# Engineering an antibody Fv against ribosomal protein bL12

The target is bL12, a protein of the large ribosomal subunit of Xylella fastidiosa. The site centers on two helices joined by a short glycine-rich loop, where aliphatic side chains lie among charged ones.

Target sequence: MSLTNEKIVEAIAEKSIMEVMELVKAIEDRFGVSAAAPVMVSGSAAAAAPVEEQTEFTVTLKEAGAKKVEVIKAVRAVTGLGLKEAKDLTEAGGILKEAVSKEEAEKIKKELEAAGATVEVK

Starting Fv: VH: EVQLVQSGAEVKKPGESLKISCKGSGYTSTGDNIGWVRQMPGKGLEWMGIIRIYHSFARYSPSFQGQVTISADKSITTAYLQWSSLKASDTAMYYCARRTDGGSKIYWGQGTLVTVSS VL: DIVMTQTPLSSPVTLGQPASISCRSSQSLAYEDLGAQLSWLQQRPGQPPRLLIYDVSNRDSGVPDRFSGSGAGTDFTLKISRVEAEDVGVYYCMQQYELSMTFGGGTKVEIK

Predicted complex (target, then binder):
């Protein structure tokens, strides 16, 4: 009877860090390998080591798409640029906003994509 | 409520340096564009330049290029206008102005009177 | 830079009579159906400028309906239907097509 990977993960999640370390050691011994050399996440402690969460994002216009005038309106709303500069940014692509929260970045992305643009958040 | 509050009046002598400020409040957008406008006594409005605070980008009127420095501190939503060496001809009222994000509305500061005389 | 040309330079007006101010830009202030990027400012004596009209014809909050703006392309007009004492001051047109904030030369409205 084999356990699914999901059930194995649940069982590991119930263990303390010390119990997990003992489990890793037992696995190493059984298979004659060192878990430390391959990308042994300290989570085996493979219980999810916290991934550092990015708090500031940059929103970049990649392509305007077919509805250029609608994208220009959206770019003006997001950037505060004049009409000429928003038109130029829409045509060339580029940074719309920097150092914004994930929520604001996704809001901007949705607004631009609704206008037909392609937007990158990173 | 959007407000632009400028630093107080200045009395200076020719050759002195000066930095005046314009602090914005009452809005949450980070796309601020703060413009500086000179009004010499009895004269009209002259655009000096503008800064996009969050892109560290300033654009100057040709008449003022190299004559002043426009800068900003985005952490306190403040724009600055600087002279390294004032002249008597710099005596004027200086206004800051903000364009709304994506809109055409303009908000004006109360003005900073700069008087340069020996 | 876009040049804004404003006429007249002075408009002395009898109280209660209309005033009309013209503004011409050196190039179109519009793109496609986005409308012209033209504003009007009022500067009362001793005060900072105040936004009066934006996007050619939209009155700012608190601006009386005796003020109206019109125009398209490169030619724009501000009208005051019945000049009141409080309307004394200098009026400027301003382009917002570019990030720059260039102004017309101003029109002084005064009661004669």
């Amino acid at each position: 009877m084999s356990l699914t990977n999901e059930k194995i993960v649940e069982a590991i999640a119930e263990k303390s860090i010390m119990e997990v370390m003992e489990l890793v050691k037992a696995i190493e011994d059984r298979f004659g390998v060192s878990a430390a050399a391959p990308v042994m996440v300290s989570g085996s402690a493979a219980a999810a080591a916290p991934v550092e969460e990015q708090t500031e994002f940059t929103v970049t216009l990649k392509e305007a798409g077919a509805k250029k005038v609608e994208v220009i309106k959206a770019v003006r709303a997001v950037t505060g640029l004049g009409l000429k500069e928003a038109k130029d940014l829409t045509e060339a692509g580029g940074i719309l906003k920097e150092a914004v929260s994930k929520e604001e970045a996704e809001k901007i992305k949705k607004e631009l994509e609704a206008a037909g643009a392609t937007v990158e958040v990173k | 409520e959007v407000q632009l509050v400028q630093s107080g009046a200045e009395v200076k002598k020719p050759g002195e340096s000066l930095k005046i400020s314009c602090k914005g409040s009452g809005y949450t957008s980070t796309g601020d564009n703060i413009g500086w406008v000179r009004q010499m006594p009895g004269k009209g409005l002259e655009w000096m330049g503008i800064i996009r605070i969050y892109h560290s980008f300033a654009r100057y009127s040709p008449s003022f290029q190299g004559q002043v420095t426009i800068s900003a501190d985005k952490s306190i939503t403040t724009a600055y206008l600087q002279w390294s060496s004032l002249k008597a001809s710099d005596t004027a009222m200086y206004y800051c102005a903000r364009r709304t994000d994506g809109g055409s509305k303009i908000y004006w500061g109360q003005g900073t009177l700069v008087t340069v005389s020996s | 830079d876009i040049v804004m040309t404003q006429t007249p330079l002075s408009s002395p007006v009898t109280l209660g009579q209309p005033a009309s101010i013209s503004c011409r830009s050196s190039q179109s202030l519009a793109y496609e159906d986005l409308g012209a990027q033209l504003s009007w400012l009022q500067q009362r004596p001793g005060q900072p400028p105040r936004l009066l009209i934006y996007d050619v014809s939209n009155r700012d909050s608190g601006v009386p309906d005796r003020f109206s703006g019109s125009g398209a392309g490169t030619d724009f007009t501000l009208k005051i239907s019945r000049v009141e004492a409080e309307d004394v001051g200098v009026y400027y047109c301003m382009q917002q097509y570019e990030l720059s904030m260039t102004f017309g030369g101003g029109t002084k409205v005064e009661i004669k």

All structures and binding effects described here are predicted by computation, not measured. Antibody residues are labeled HC (heavy chain) or LC (light chain), and unlabeled residues belong to the target. Numbering is sequential along each chain. Each candidate derives from the parent, the best design so far, and its substitutions are carried forward only where stated.

## Candidate 1

HC Arg52Gln with LC Gly35Val/Gln37Glu leaves computed binding essentially unchanged. In CDR-H2, HC residue 52 trades packing against Leu81 for a hydrogen bond to the Thr79 backbone. In CDR-L1, LC Glu37 turns a hydrogen bond with Arg76 into a salt bridge but gives up Leu83, while LC Val35 makes no lasting contact. Gains and losses may cancel.

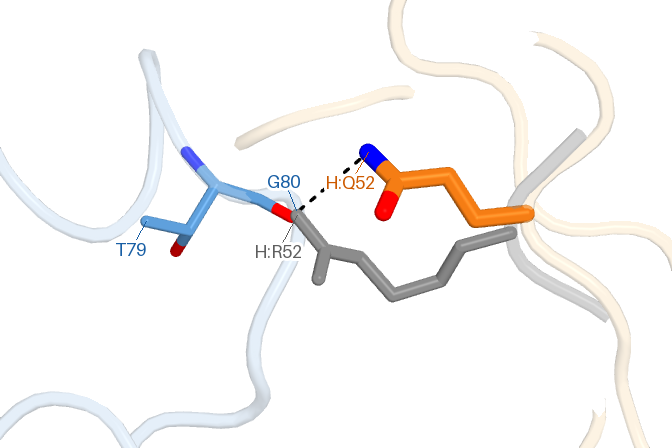
HC Arg52Gln near Thr79 and Gly80, with the parent overlaid on the new pose, the old side chain gray, the new one orange and target residues blue. The close-ups each come from a single predicted structure, whose polar contacts are dashed; the discussion ignores those that don't recur across predictions.

## Candidate 2

HC Gly102Ala with LC Glu32Met/Gly35Trp/Tyr97Ile scores far below the parent. In the parent, HC Gly102 pairs backbones with Arg76, LC Glu32 touches Val69, and LC Tyr97 holds Leu83 and Lys84 through packing and backbone hydrogen bonds. The candidate cannot be placed reliably on the target, so the responsible substitution is unknown.

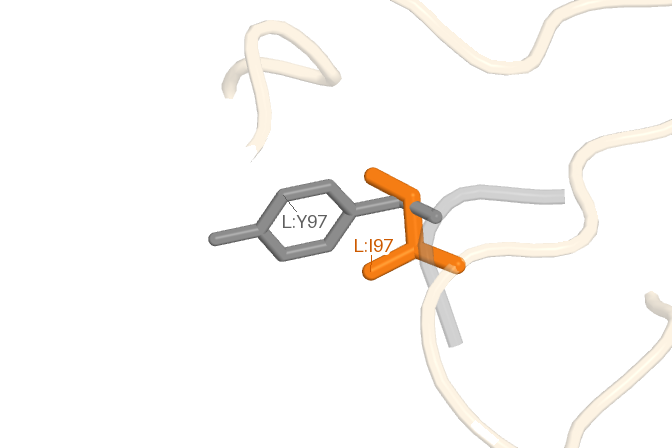
LC Tyr97Ile, with the parent overlaid and no target residue near enough to draw.

## Candidate 3

HC Gly102Gln with LC Gln37Trp/Glu98Tyr is strongly disfavored by the calculation, and no dependable binding mode emerges. The replaced residues contact Arg76, Leu83 and Lys84. Both candidates that give HC Gly102 a side chain fare badly, suggesting that CDR-H3 needs glycine's compactness or flexibility, although the large LC tryptophan could also interfere.

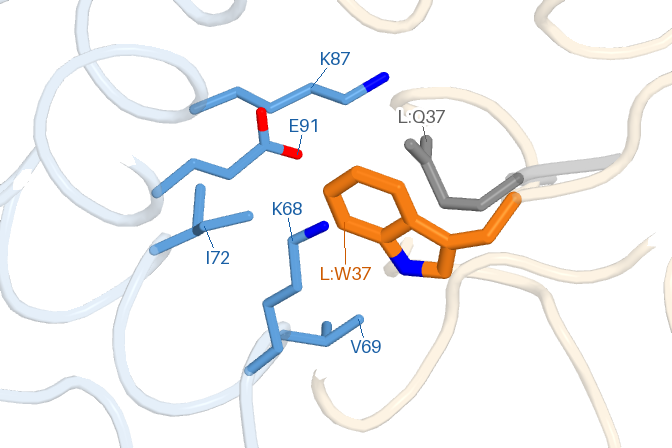
LC Gln37Trp, with the parent overlaid, among Lys68, Val69, Ile72, Lys87 and Glu91.

## Candidate 4

With HC Arg52Tyr/Arg99Asp/Ser104Ala, predicted binding is much weaker. In the parent, HC Arg52 rests on Leu81, HC Ser104 grazes Arg76, and HC Arg99 puts a positive charge near that same arginine. Aspartate could in principle turn repulsion into attraction, but the modelled complex is too uncertain to show this or explain the loss.

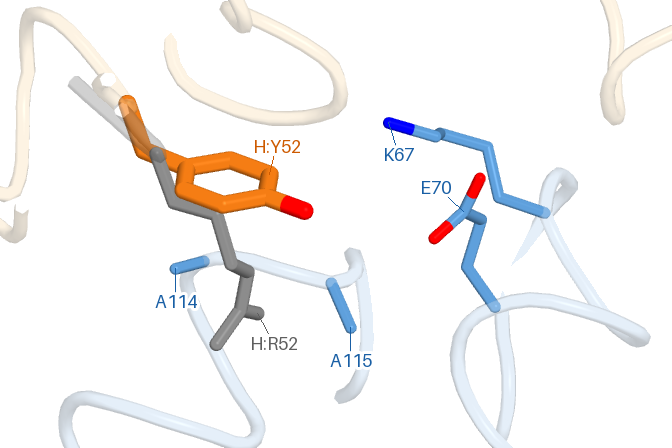
HC Arg52Tyr, with the parent overlaid, near Lys67, Glu70, Ala114 and Ala115.

## Candidate 5

HC His55Phe with LC Tyr97Glu is predicted to be severely damaging, and the pose is unresolved. The parent's HC His55 only brushes Leu96, whereas LC Tyr97 lies against Leu83 and Lys84. Losing this CDR-L3 aromatic ring is the likelier cause, consistent with candidate 2, though neither candidate isolates it.

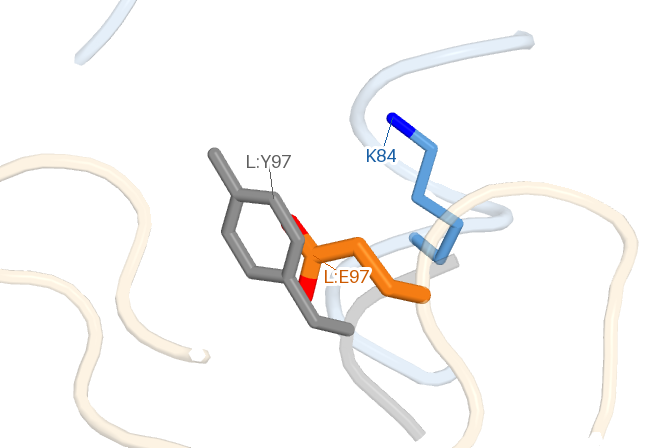
LC Tyr97Glu beside Lys84, with the parent overlaid.

## Candidate 6

Computed binding goes down with HC Arg52Asp/His55Glu/Arg99Val. These substitutions remove the arginines beside Leu81 and Arg76 and put two acids into CDR-H2. So large a charge shift may suit the mixed surface poorly, but there is no trustworthy pose to confirm it.

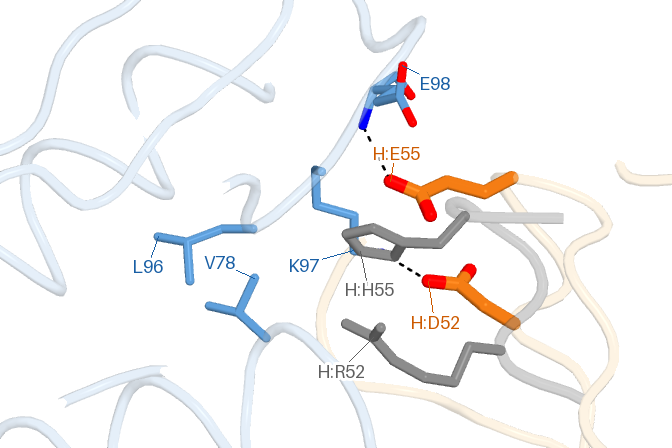
HC Arg52Asp/His55Glu, with the parent overlaid, near target Val78, Leu96, Lys97 and Glu98.

## Candidate 7

HC Arg52Leu with LC Leu29Trp/Asp33Val/Gly35Val scores below the parent. HC residue 52 moves from Leu81 to Met18 and Gly80, and LC Val33 settles against Val69, while LC Trp29 and LC Val35 make little or no contact. Nearby, LC Tyr31 loses Lys68, Ile72 and Lys87. The added hydrophobic bulk may disturb more CDR-L1 contact than it supplies.

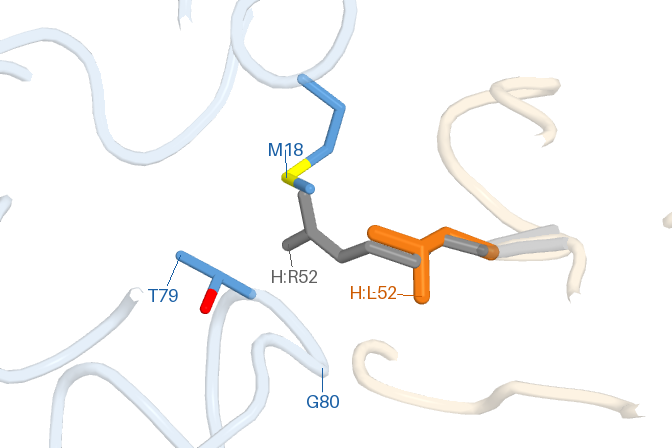
HC Arg52Leu near Met18, Thr79 and Gly80, with the parent overlaid.

## Candidate 8

HC Ser29Trp with LC Gln37Phe is predicted to be tolerated, without gain. HC residue 29 stays off the target. LC Phe37 keeps Leu83 and replaces the hydrogen bond to Arg76 with packing, a common arrangement between aromatic rings and arginine. The pose shifts, and new HC contacts with target Glu98 may offset LC losses at Lys68, Leu83 and Lys84.

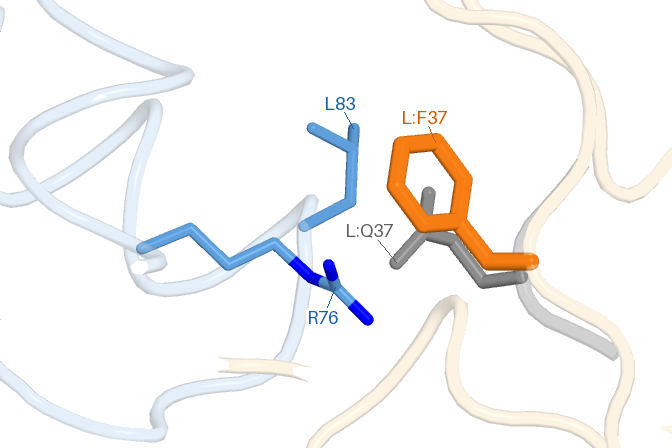
LC Gln37Phe beside Arg76 and Leu83, with the parent overlaid.

## Candidate 9

With HC Phe57Thr and LC Met101Phe, predicted binding is stronger, and this candidate becomes the parent. Neither position, in CDR-H2 and CDR-L3 respectively, holds a persistent target contact before or after, so direct contacts do not explain the gain. An indirect effect on loop shape is possible.

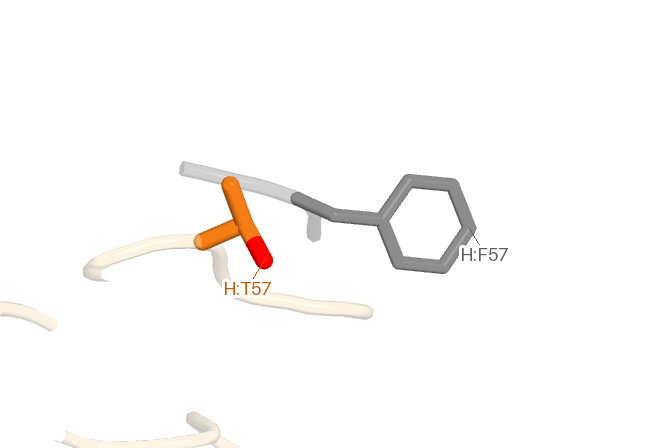
HC Phe57Thr, with no target residue near enough to draw.

## Candidate 10

HC Ile53Val with LC Ala30Gly/Leu34Ile is favored by the calculation, and all three substitutions are carried forward. LC Ile34 covers Val69, Lys73 and Leu83 as leucine does, LC Gly30 skims Leu83, and HC Val53 remains out of contact.

The benefit may arise elsewhere: HC Arg52 gains a hydrogen bond to the Leu96 backbone, LC Asp33 forms a salt bridge with Lys73, and HC Arg99 no longer lies close to the like-charged Arg76.

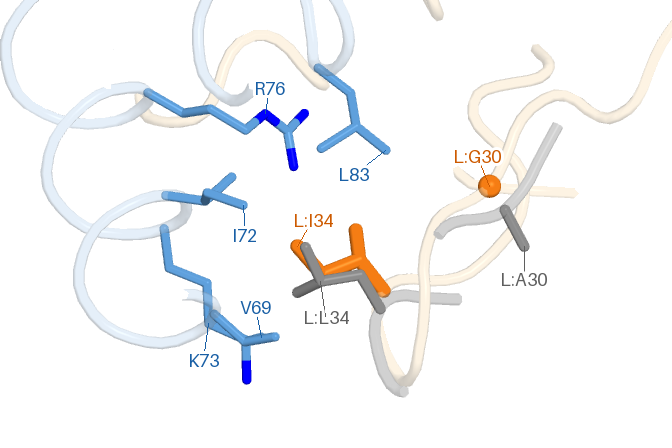
LC Ala30Gly/Leu34Ile with Val69, Ile72, Lys73, Arg76 and Leu83.

## Candidate 11

HC Arg52Asn/His55Asp with LC Ile34Leu/Glu98Gln scores about level with the parent. The shorter HC side chains relinquish Leu81, Ile95 and Leu96. LC Leu34 adds Ile72 to its hydrophobic patch, and LC Gln98 preserves packing against Lys84. Extra LC contact may balance the HC losses.

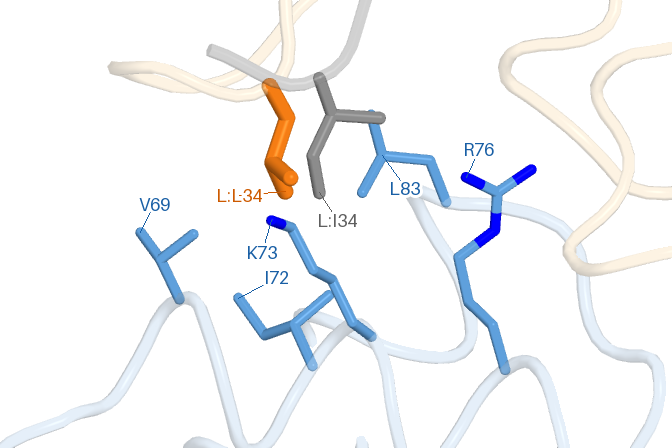
LC Ile34Leu with Val69, Ile72, Lys73, Arg76 and Leu83.

## Candidate 12

Computed binding holds steady with HC Arg52Asn/Tyr54Ser/Arg99Val and LC Gln96Asp. HC residue 52 exchanges Leu81 and Leu96 for a hydrogen bond to the Thr79 backbone, and HC residue 54 loses its backbone pairing with target Glu98. LC residue 96 stays marginal. HC Val99 drops arginine's faint contact with the target loop, which appears dispensable here.

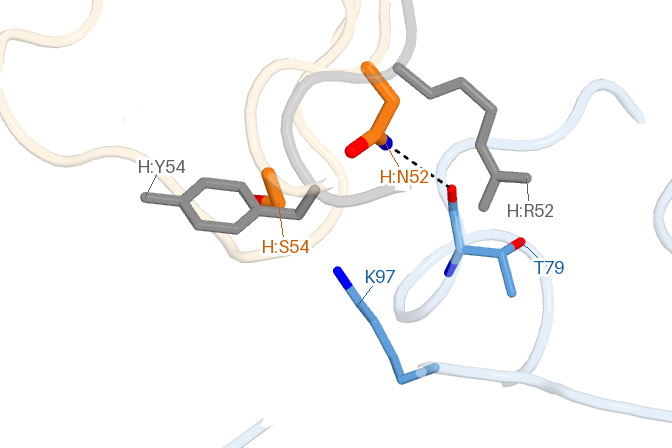
HC Arg52Asn/Tyr54Ser near Thr79 and Lys97, with the parent overlaid.

## Candidate 13

HC Asn33Tyr/His55Trp with LC Ser100His is predicted to be damaging. In CDR-H1, HC Asn33 hydrogen-bonds to the Thr79 and Gly80 backbone, whereas tyrosine merely leans on Leu81. HC residue 55 moves from Ile95 to target Glu98, and LC His100 stays clear. A small amide probably suits the exposed backbone better, although the tryptophan may share responsibility.

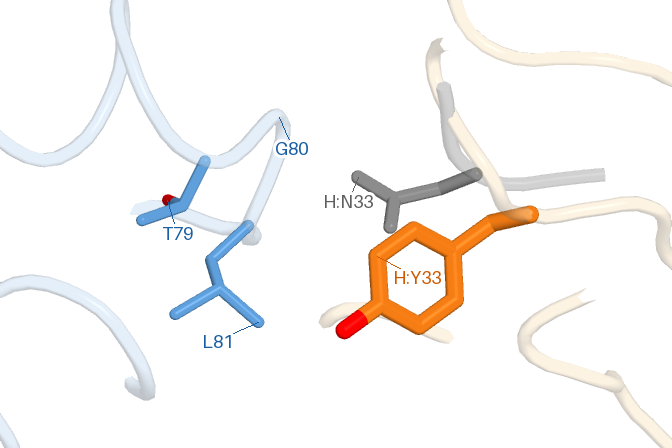
HC Asn33Tyr beside Thr79, Gly80 and Leu81.

## Candidate 14

LC Ile34Leu/Gln96Asp/Glu98Gln is neutral in the calculation. LC Leu34 again reaches Ile72, and LC Gln98 retains Lys84. LC residue 96 shifts its glancing contact from Gly82 and Leu83 to Arg76 without forming a salt bridge. HC Thr30 loses Lys97, perhaps compensated by new HC hydrogen bonds to Thr79 and Glu104.

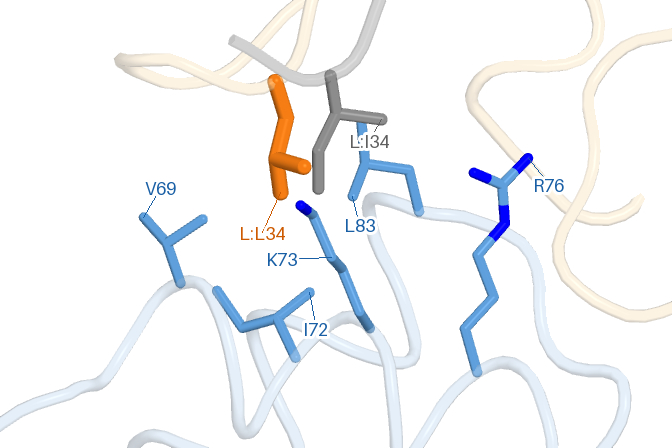
LC Ile34Leu among Val69, Ile72, Lys73, Arg76 and Leu83.

## Candidate 15

With HC Arg52Asn and LC Ile34Leu, predicted binding is weaker. HC Asn52 bonds to the Thr79 backbone instead of contacting Leu81 and Leu96, and LC Leu34 adds Ile72. However, HC Asn33 loses its Thr79 bond and HC Arg99 again approaches Arg76. Both substitutions are tolerated within candidate 11, so their effect seems to depend on context.

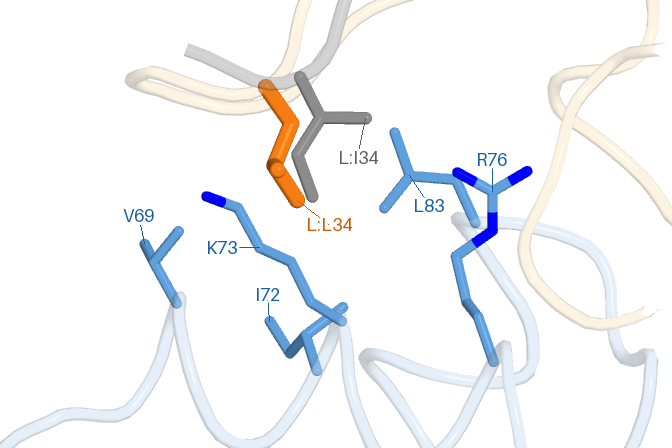
LC Ile34Leu shown with Val69, Ile72, Lys73, Arg76 and Leu83.

## Candidate 16

HC Tyr54Ser/His55Asp with LC Ile34Leu/Glu98Gln leaves predicted binding about the same. The HC positions lose target Glu98 and Ile95, while HC Arg52 gains hydrogen bonds to the Val78 and Thr79 backbone. The LC substitutions again add Ile72 and retain Lys84. CDR-H2 appears able to exchange one set of contacts for another.

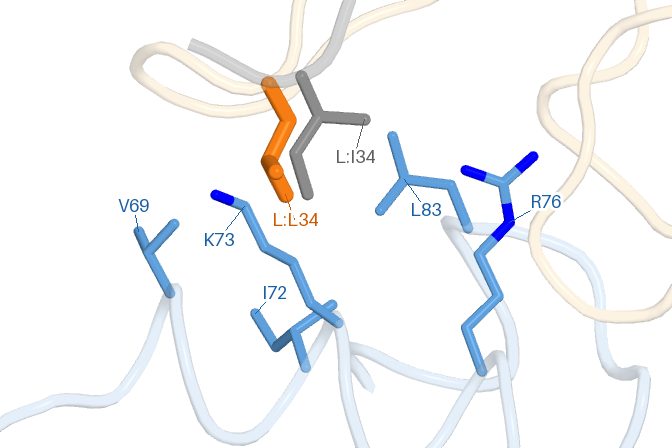
LC Ile34Leu near Val69, Ile72, Lys73, Arg76 and Leu83.

## Candidate 17

HC Arg52Asn/Ala58Thr with LC Glu98Gln/Ser100Pro is predicted to be advantageous and becomes the parent. The pose shifts: HC residue 52 leaves Leu81 and Leu96 and joins HC Asn33 in bonding to the Ala77 backbone. HC Thr30 reaches Glu111, HC Ile50 meets Gly80, and LC residue 98 moves from Lys84 to Glu85, where a neutral amide avoids charge repulsion.

HC Thr58 and LC Pro100 make no sustained contact. Because the other two substitutions bring no gain in earlier combinations, one or both of these may help by reshaping the loops.

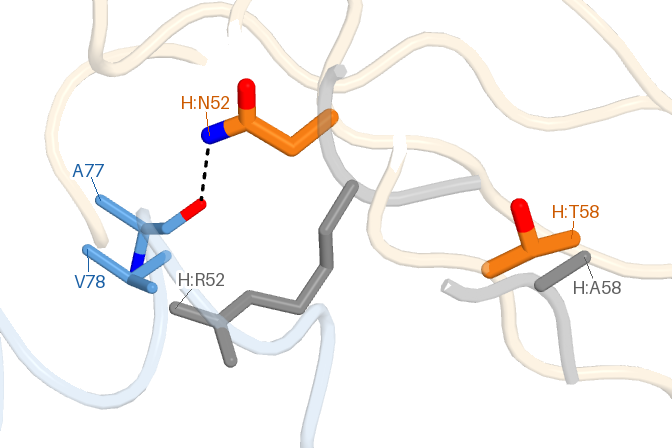
HC Arg52Asn/Ala58Thr with Ala77 and Val78, the parent overlaid on the new pose.

## Candidate 18

With HC Gly31Ala/Asn52Phe and LC Glu32Tyr/Leu99Val, computed binding goes down sharply. HC Phe52 rests on Leu81, its ring unable to reproduce the hydrogen bond to Ala77. LC Tyr32 trades a Lys87 salt bridge for contact with Val69, the shorter LC Val99 keeps Glu85 but loses Leu81, and HC Ala31 remains peripheral. The pose shifts, HC Asn33 also releases Ala77, and several losses probably combine.

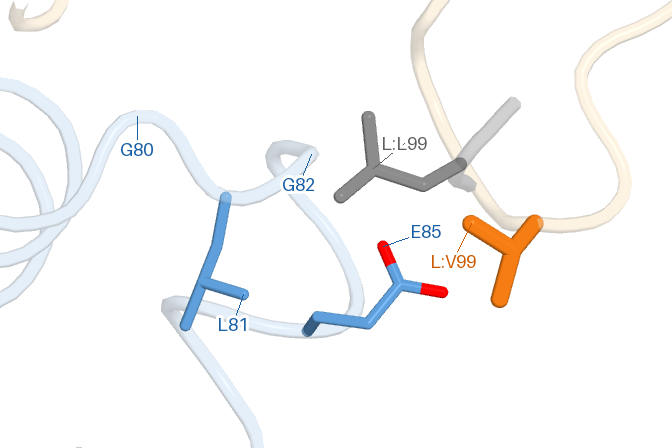
LC Leu99Val with Gly80, Leu81, Gly82 and Glu85.

## Candidate 19

HC Gly103Gln with LC Ile34Phe/Leu99Lys scores on a par with the parent, which is retained. HC residue 103 loses a slight contact with Arg76. LC Phe34 keeps Leu83 and exchanges Lys87 for Val69, Ile72 and Lys73. LC Lys99 preserves the Leu81 and Glu85 contacts, plausibly because its long aliphatic stem stands in for leucine.

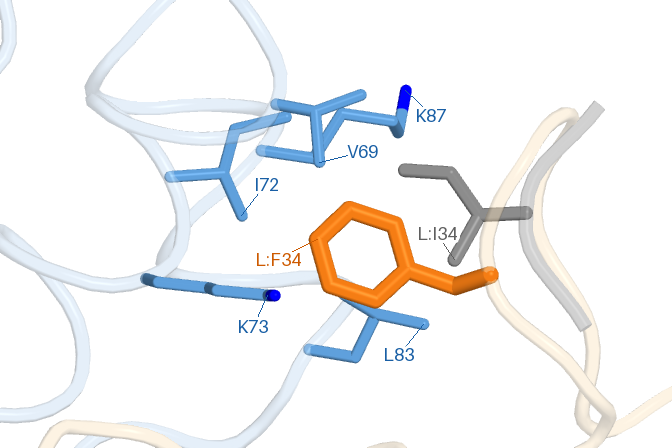
LC Ile34Phe with Val69, Ile72, Lys73, Leu83 and Lys87.

## What the target wants from a binder

Candidate 17 is the best design overall, carrying HC Arg52Asn/Ile53Val/Phe57Thr/Ala58Thr and LC Ala30Gly/Leu34Ile/Glu98Gln/Ser100Pro/Met101Phe. Its predicted binding is far stronger than that of the starting Fv, and its interface is modelled with moderate confidence.

Final Fv: VH: EVQLVQSGAEVKKPGESLKISCKGSGYTSTGDNIGWVRQMPGKGLEWMGIINVYHSTTRYSPSFQGQVTISADKSITTAYLQWSSLKASDTAMYYCARRTDGGSKIYWGQGTLVTVSS VL: DIVMTQTPLSSPVTLGQPASISCRSSQSLGYEDIGAQLSWLQQRPGQPPRLLIYDVSNRDSGVPDRFSGSGAGTDFTLKISRVEAEDVGVYYCMQQYQLPFTFGGGTKVEIK

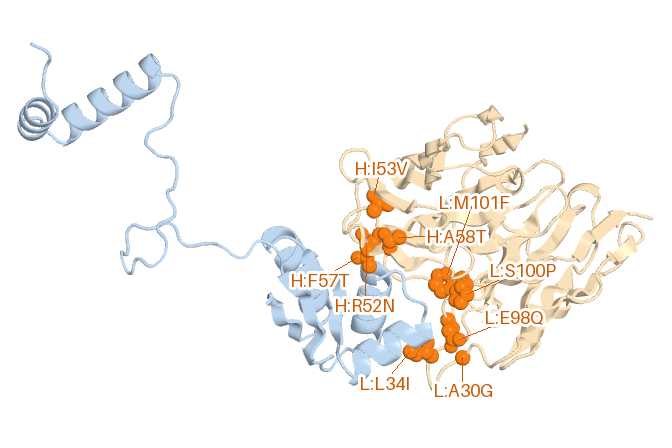
The final complex, with the target pale blue, the binder pale orange and side chains that differ from the start as orange spheres.

The predictions favor a binder that grips the target's backbone from Arg76 to Glu85. On the HC side, this calls for small polar groups: HC Asn33 and HC Asn52 bond to Ala77, and HC Thr57 to Val78. HC Arg59 and HC Arg99 add further bonds to the backbone, and compact HC Gly102 meets Arg76. HC Thr30, HC Tyr54 and HC His55 extend hydrogen bonding to the helix bearing Glu104, Lys107 and Glu111.

On the LC side, the predictions favor CDR-L3 backbone bonds to Leu83, Lys84 and Glu85, surrounded by nonpolar packing. Aromatic LC Tyr97 and a hydrophobic LC residue 34 cover Leu83, while LC Phe101 and a sufficiently long LC residue 99 cover Leu81. Beside Arg76, LC position 37 accepts glutamine, glutamate or phenylalanine.

The calculation disfavors candidates that replace HC Gly102 or LC Tyr97, or that put aromatic or bulky hydrophobic residues at HC positions 33 or 52. Acids placed opposite Arg76 bring no predicted gain. Because every candidate combines substitutions, these preferences for individual positions remain inferences.